Replacements in a nanobody against a lysozyme inhibitor LprI family protein from Enterobacteriaceae

Target sequence: MTSPPPDEEYRIADTKLNDIWKKLPFEKRKFLIPSQRKWIKKQAICNQDMQCLIDMTNKRIIELESENEK

Starting nanobody, numbered sequentially along the chain: QVQLQESGGGSVQAGGSLKLSCAASGRSLDAFSIGWFRQAPGQDREFVATIDWDGNTNYADSVKGRFTISRDNAKNTGYLQMNSLKPEDTAVYYCAALLEPGATSASEVDYWGQGTQVTVSS

Modelled complex:
């Protein structure tokens, strides 16, 4: 089974991140807004490097899943 | 990194209609509210309308009943339908993306577009 092209792999990861974010309980999401803003600005460092974007997005997915379990 | 590009601005006579579009690239706006703000010469940017990812809308009192905000997530695009335009609607209109649902302040905007001129003549 082959991996999707990098731009599609990023789109898949981004879609998953957005889905997790939207499914967080309202109060948890509101608490996390400052860290999400910080993460969004940090992601800009990737400057169109698709592997950088994929890696940062997958890491953020894990972080948000961990926060949801608290 | 998100880029927002407005289109659909122009000149129209009072009572006319225009539809603005805001196309986003770089990432999906799925988890953002989309908003429109406007700025007349010599004034601060003024809130016009927002729509969150669930479709809940907010409008400035000055545009209620005349403007309709919408979004098409498949196209990563927001829209502002402006009917019954008045000369006081003349401004540069800016598309905005906001992480916090329900926010209506310019200070809460996370991404700005470059602006499109709307001119309404009497």
């Amino acid at each position: 089974m082959t991996s999707p092209p990098p731009d599609e792999e990023y789109r898949i990861a981004d879609t998953k991140l957005n889905d997790i974010w939207k499914k967080l309980p309202f109060e948890k999401r509101k608490f996390l807004i400052p860290s999400q803003r910080k993460w969004i600005k940090k992601q800009a460092i990737c400057n169109q490097d698709m592997q950088c974007l994929i890696d940062m997005t997958n890491k953020r997915i894990i972080e948000l899943e961990s926060e949801n379990e608290k | 990194q998100v880029q927002l590009q407005e289109s659909g601005g122009g000149s129209v006579q009072a009572g006319g209609s225009l539809k603005l579009s805001c196309a986003a690239s770089g990432r999906s706006l799925d988890a953002f509210s989309i908003g429109w703000f406007r700025q007349a010469p010599g004034q601060d940017r003024e809130f016009v309308a927002t729509i969150d990812w669930d479709g809940n809308t907010n409008y400035a009192d000055s545009v209620k009943g005349r403007f309709t905000i919408s979004r098409d997530n498949a196209k990563n695009t927001g829209y502002l339908q402006m009917n019954s335009l008045k000369p006081e609607d003349t401004a540069v209109y800016y598309c905005a993306a906001l992480l916090e649902p329900g926010a209506t302040s310019a200070s809460e905007v996370d991404y700005w577009g470059q602006g499109t001129q709307v001119t309404v003549s009497s």

Nobody has measured binding here; every structure and effect below comes from a computer prediction.

1. As a result of A to V at position 31 (CDR1) and D to N at position 110 (CDR3), predicted affinity decreases. The nanobody shifts, and residue 31 leaves target N18 for I33, Q36 and R37. Uncharged N110 loses the salt bridge D110 makes with target R37, a plausible cost. The starting design remains the parent sequence, meaning the best so far, on which each mutant is built.

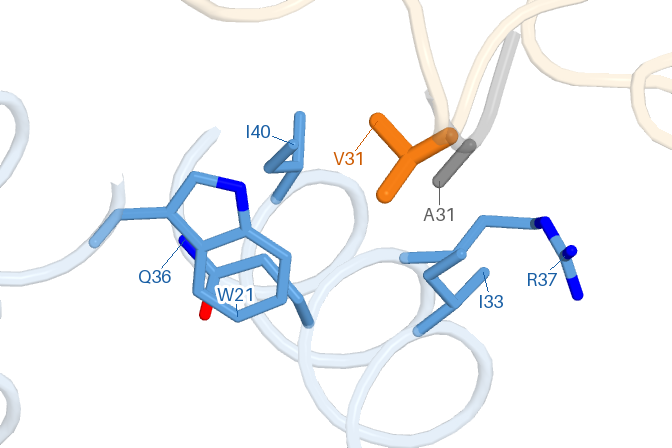
A to V at position 31 near target I33, Q36 and R37, with the old binder laid onto the new pose (old side chain gray, new orange, target blue). Only one of the repeated predictions is pictured each time, with dashes for its possible hydrogen bonds; some don't hold up in repeat predictions, and the text doesn't count them.

2. With S to I at position 28, D to S at 30, A to V at 31 and L to F at 99, modelled binding is severely impaired. The mutant has no reliable docked position. It gives up the acid that pairs with target K22 and adds bulk where L99 fits against target W21, Q36, R37 and I40; either could matter.

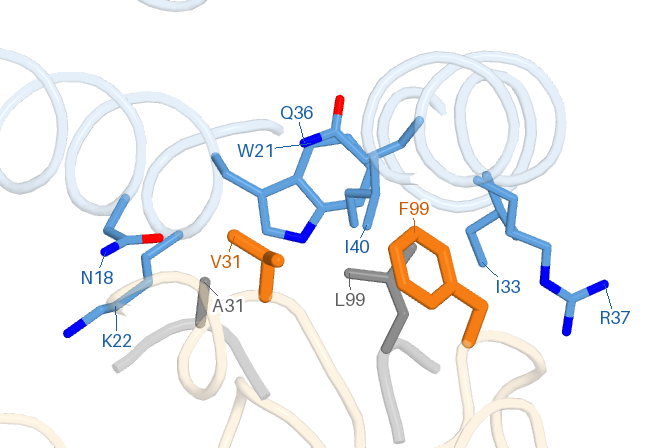
L to F at position 99 and A to V at 31, with target N18, W21, R37 and I40.

3. For G to L at position 26 and A to Q at 31, the prediction is a setback. L26 engages target Y10 and Q48, while Q31 hydrogen-bonds to target N18 and Q36 and rests on W21. These added contacts don't explain the decline, though every mutant that enlarges A31 has lost ground.

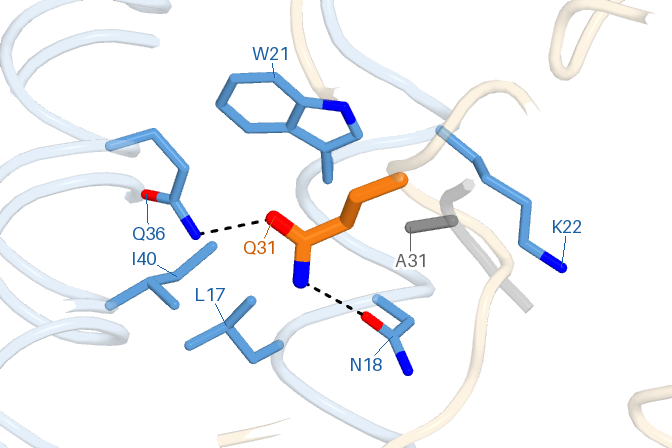
A to Q at position 31, with target N18, W21 and Q36.

4. S to G at position 28 and L to I at 99 — predicted call: better. Where S28 only grazes target D14 and N18, the G28 backbone hydrogen-bonds to both, and neighboring R27 and D30 also gain hydrogen bonds to N18. Glycine's flexibility may let CDR1 settle against this helix. In CDR3, I99 keeps target W21, R37 and I40 but loses Q36. The credit can't be divided, and both replacements enter the parent sequence.

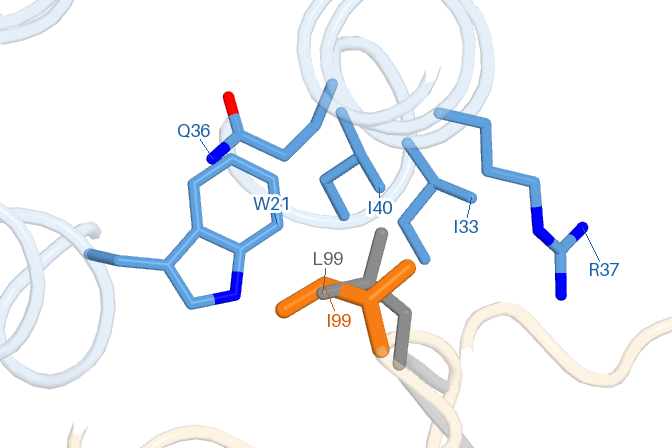
L to I at position 99, with target W21, Q36, R37 and I40.

5. Against the target, R to H at position 27, D to E at 30, F to S at 32 and D to Y at 110 make for a much worse predicted binder. No dependable complex emerges. The replacements disturb the nanobody's salt bridges to target D14, K22 and R37 and remove the F32 ring from target I40, too much at once to assign blame.

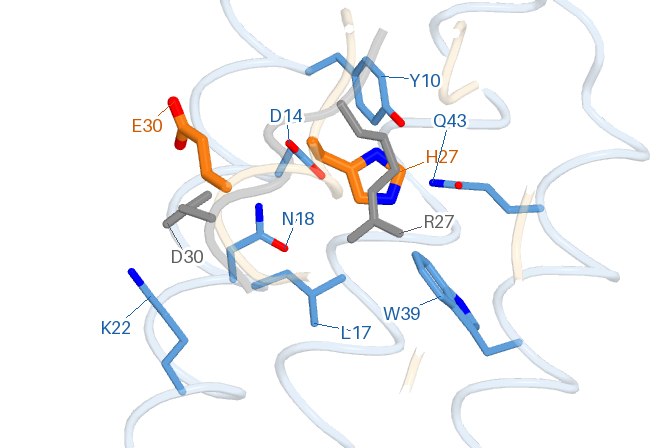
R to H at position 27 and D to E at 30, laid onto the earlier pose, with target D14, N18 and K22.

6. Following E to G at position 100 and E to L at 108, computed affinity falls sharply. In the parent sequence, E100 lies against target I33 and pairs with R37, which also hydrogen-bonds to the E108 backbone. The mutant can't be placed with confidence. Removing both acids near that arginine might be responsible in this particular sequence.

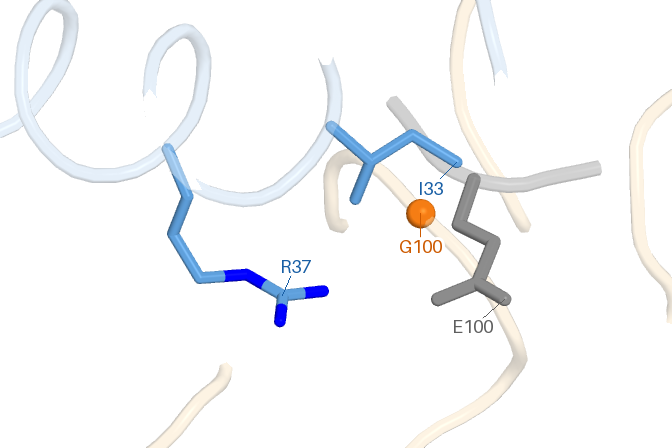
E to G at position 100, with target I33 and R37.

7. Under E to D at position 108 and D to L at 110, predicted binding is badly impaired, and the docking is uncertain. D108 retains a negative charge, but leucine cannot reproduce the salt bridge from D110 to target R37. As in mutant 1, that loss is the likelier cause.

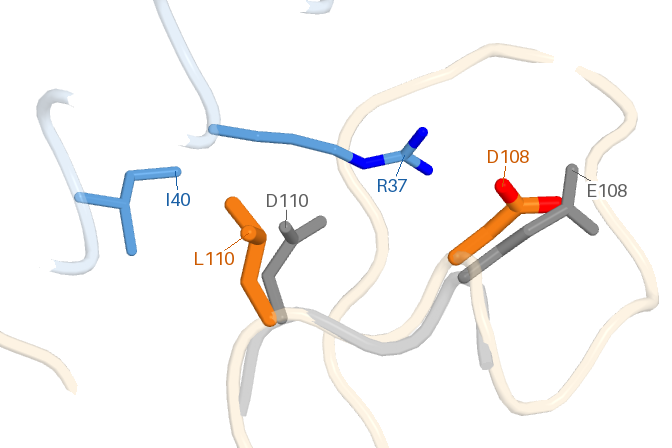
D to L at position 110 and E to D at 108, laid onto the earlier pose, with target R37 and I40.

8. The computed summary for R to Y at position 27 and D to L at 30 is a large setback. Y27 lies against target Y10 and L53 instead of pairing with D14. L30 has a backbone hydrogen bond to target N18 but no charge to offer K22. The nanobody moves, and its W53 loses target W21 and R29. Hydrophobic side chains seem a poor substitute for these charge pairs.

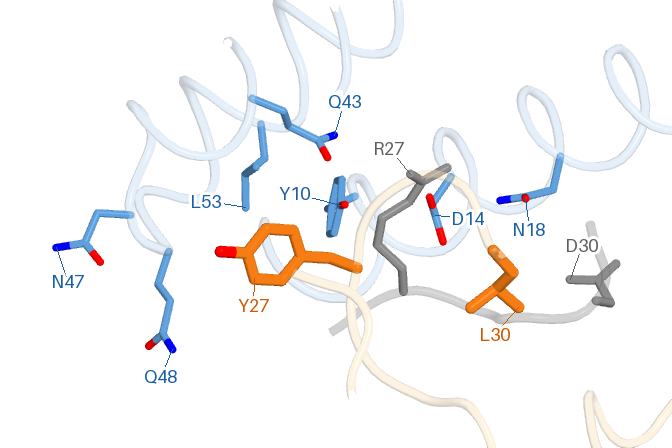
R to Y at position 27 and D to L at 30, with target Y10, D14, N18 and L53.

9. W to F at position 53 and E to G at 100 — modelled call: better. The smaller CDR2 ring still rests on target K22 and R29 but leaves W21, and I99 regains target Q36. G100 only brushes target I33 and R37, so the E100 salt bridge is dispensable here, and G100 alone doesn't account for mutant 6. The contacts offer no clear reason for the gain. Both replacements are carried forward.

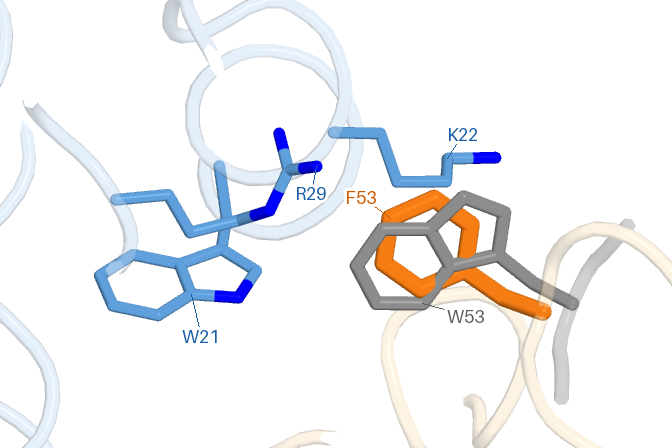
W to F at position 53, with target W21, K22 and R29.

10. Together, R to K at position 27, G to D at 28, F to W at 32 and F to L at 53 give a far worse predicted binder. W32 and L53 keep their partners, and K27 still pairs with target D14, though its hydrogen bond moves from N18 to Y10. D28 loses the backbone hydrogen bond to target D14 and brings a like charge near it, which may be the trouble.

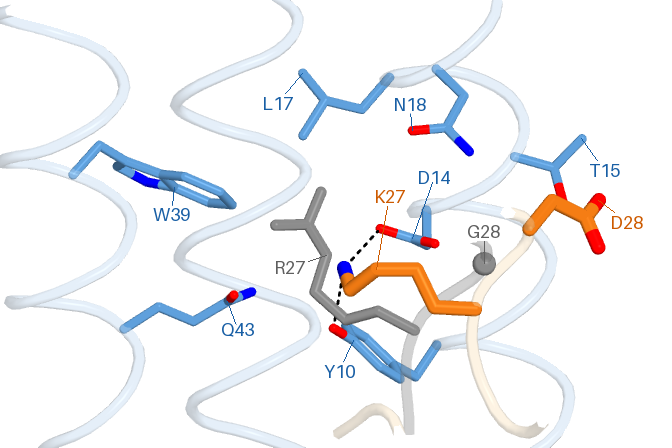
R to K at position 27 and G to D at 28, with target Y10, D14 and N18.

11. After P to G at position 101 and A to E at 103, predicted affinity roughly holds. G101 drops a marginal contact with target I33, and E103 gains a salt bridge to target R37. That arginine already pairs with D110, so another acid may add little. The parent sequence stays as it is.

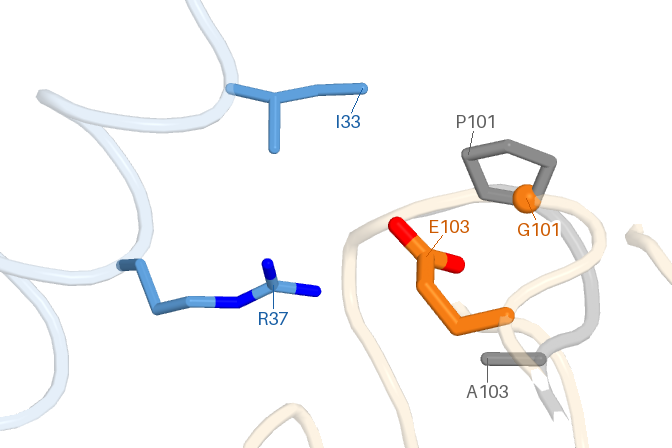
A to E at position 103 and P to G at 101, with target I33 and R37.

12. With P to G at position 101, G to E at 102, T to L at 104 and E to L at 108, modelled binding is improved. G101 skims target I33 as proline does, and positions 102 and 104 have no lasting contact before or after. L108 keeps the backbone hydrogen bond to target R37, so the acid isn't required here, despite mutant 6. The contacts don't explain the gain, though CDR3 shape might. All four replacements join the parent sequence.

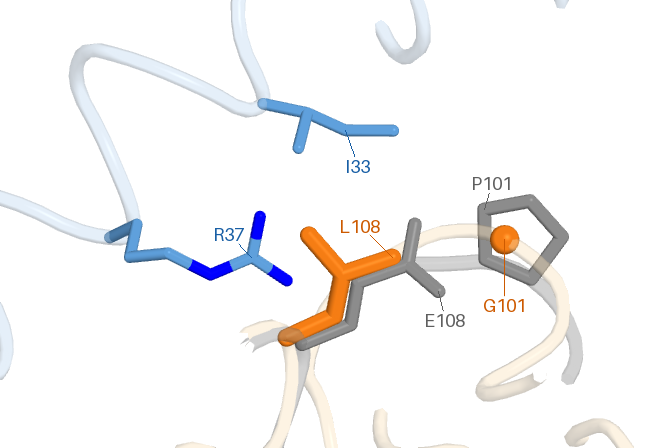
E to L at position 108 and P to G at 101, with target I33 and R37.

13. For L to W at position 98 and L to Y at 108, the prediction is a major setback. W98 gains only a glancing contact with target R37, and Y108 keeps the backbone hydrogen bond to it. Over in CDR1, R27 stops packing against target D14. Perhaps the bulky rings change how the nanobody sits.

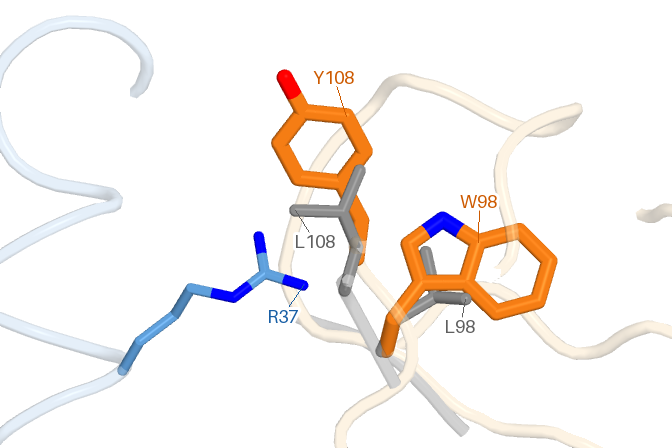
L to Y at position 108 and L to W at 98, with target R37.

14. R to I at position 27 and L to H at 29 — predicted call: much worse. No credible docking is found. Isoleucine can supply neither the salt bridge to target D14 nor the side-chain hydrogen bond to N18. L29 hardly reaches target N18, but it may support the loop from within.

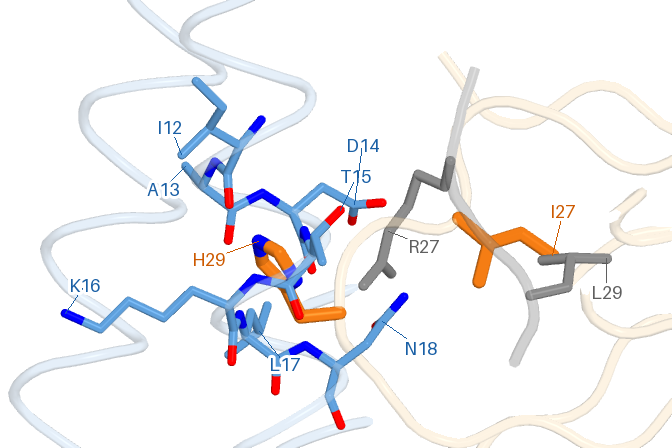
R to I at position 27 and L to H at 29, laid onto the earlier pose, with target D14 and N18.

15. L to K at position 29 and D to Y at 110 make for a much worse binder in the prediction, again without a trustworthy pose. D110 both pairs with target R37 and lies against I40, and tyrosine removes that charge while adding bulk. K29 could separately unsettle CDR1.

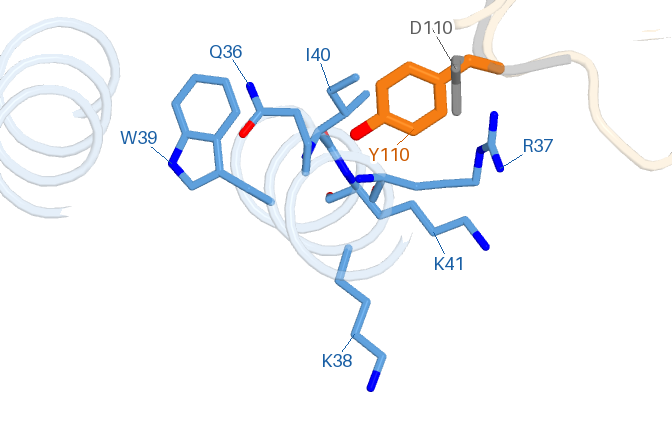
D to Y at position 110, laid onto the earlier pose, with target R37 and I40.

16. As a result of I to M at position 34 and A to E at 103, computed affinity stays about level. Neither position contacts the target consistently, before or after, and the salt bridge E103 makes in mutant 11 doesn't recur. Neither replacement is kept.

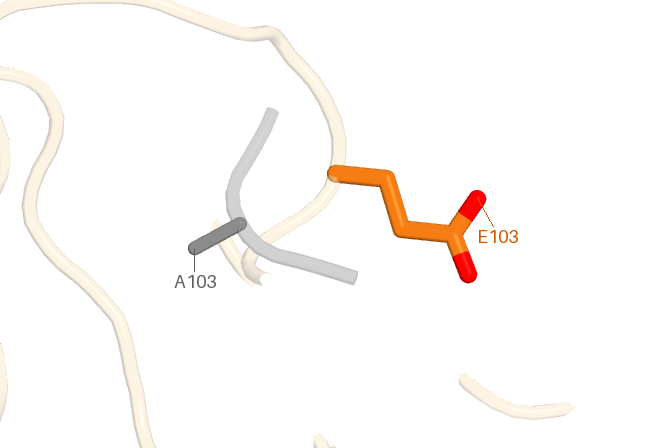
A to E at position 103, with no target residue close enough to draw.

17. Under D to E at position 30 and L to G at 108, predicted binding is heavily impaired, with no convincing placement. D30 hydrogen-bonds to target N18 and pairs with K22 while sitting close to acidic D19, so a longer acid may fit badly. G108 might also loosen the backbone that meets target R37.

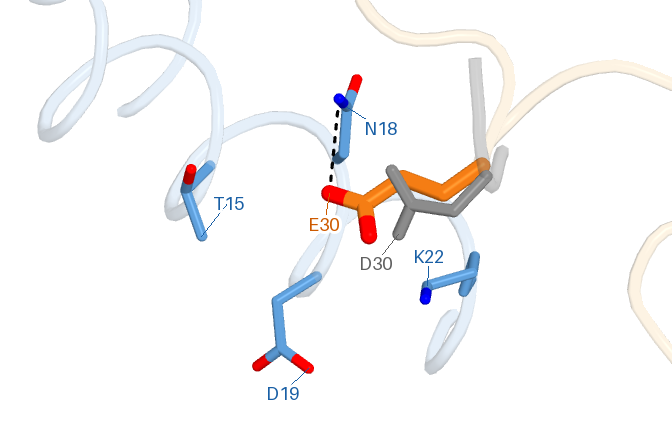
D to E at position 30, with target N18, D19 and K22.

The best design overall is mutant 12, predicted to bind far better than the start and with a confidently modelled interface. It combines the replacements from mutants 4, 9 and 12.

Final sequence: QVQLQESGGGSVQAGGSLKLSCAASGRGLDAFSIGWFRQAPGQDREFVATIDFDGNTNYADSVKGRFTISRDNAKNTGYLQMNSLKPEDTAVYYCAALIGGEALSASLVDYWGQGTQVTVSS

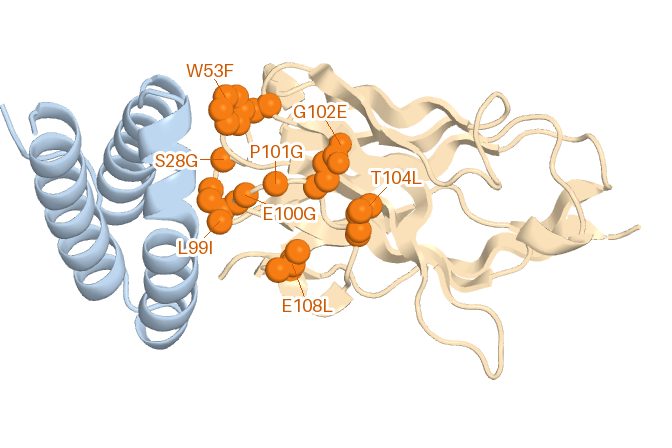
The final complex, with the target pale blue, the nanobody pale orange and side chains that differ from the start as orange spheres.

Because replacements always come in groups, the preferences at single positions are inferred. On the target's polar helix face, the predictions favor nanobody R27 against D14 and N18, a glycine at 28 whose backbone reaches both, the short acid D30 against N18 and K22, and a small A31. They also favor hydrophobic side chains nearby: F53 on target K22 and R29, I99 on target W21, Q36 and I40, and F32 and Y111 on I40. Target R37 is best served by an acid at 110 and the backbone of 108, where leucine works in the final loop.

The predictions argue against replacing R27, D30 or D110, even with a like charge at 27 or 30. They also discourage enlarging residues 28 or 31, making L29 polar, and putting large rings at 98 and 108 together. Extra contacts alone bring no assured predicted gain, while CDR3 positions 100 to 104 tolerate considerable change.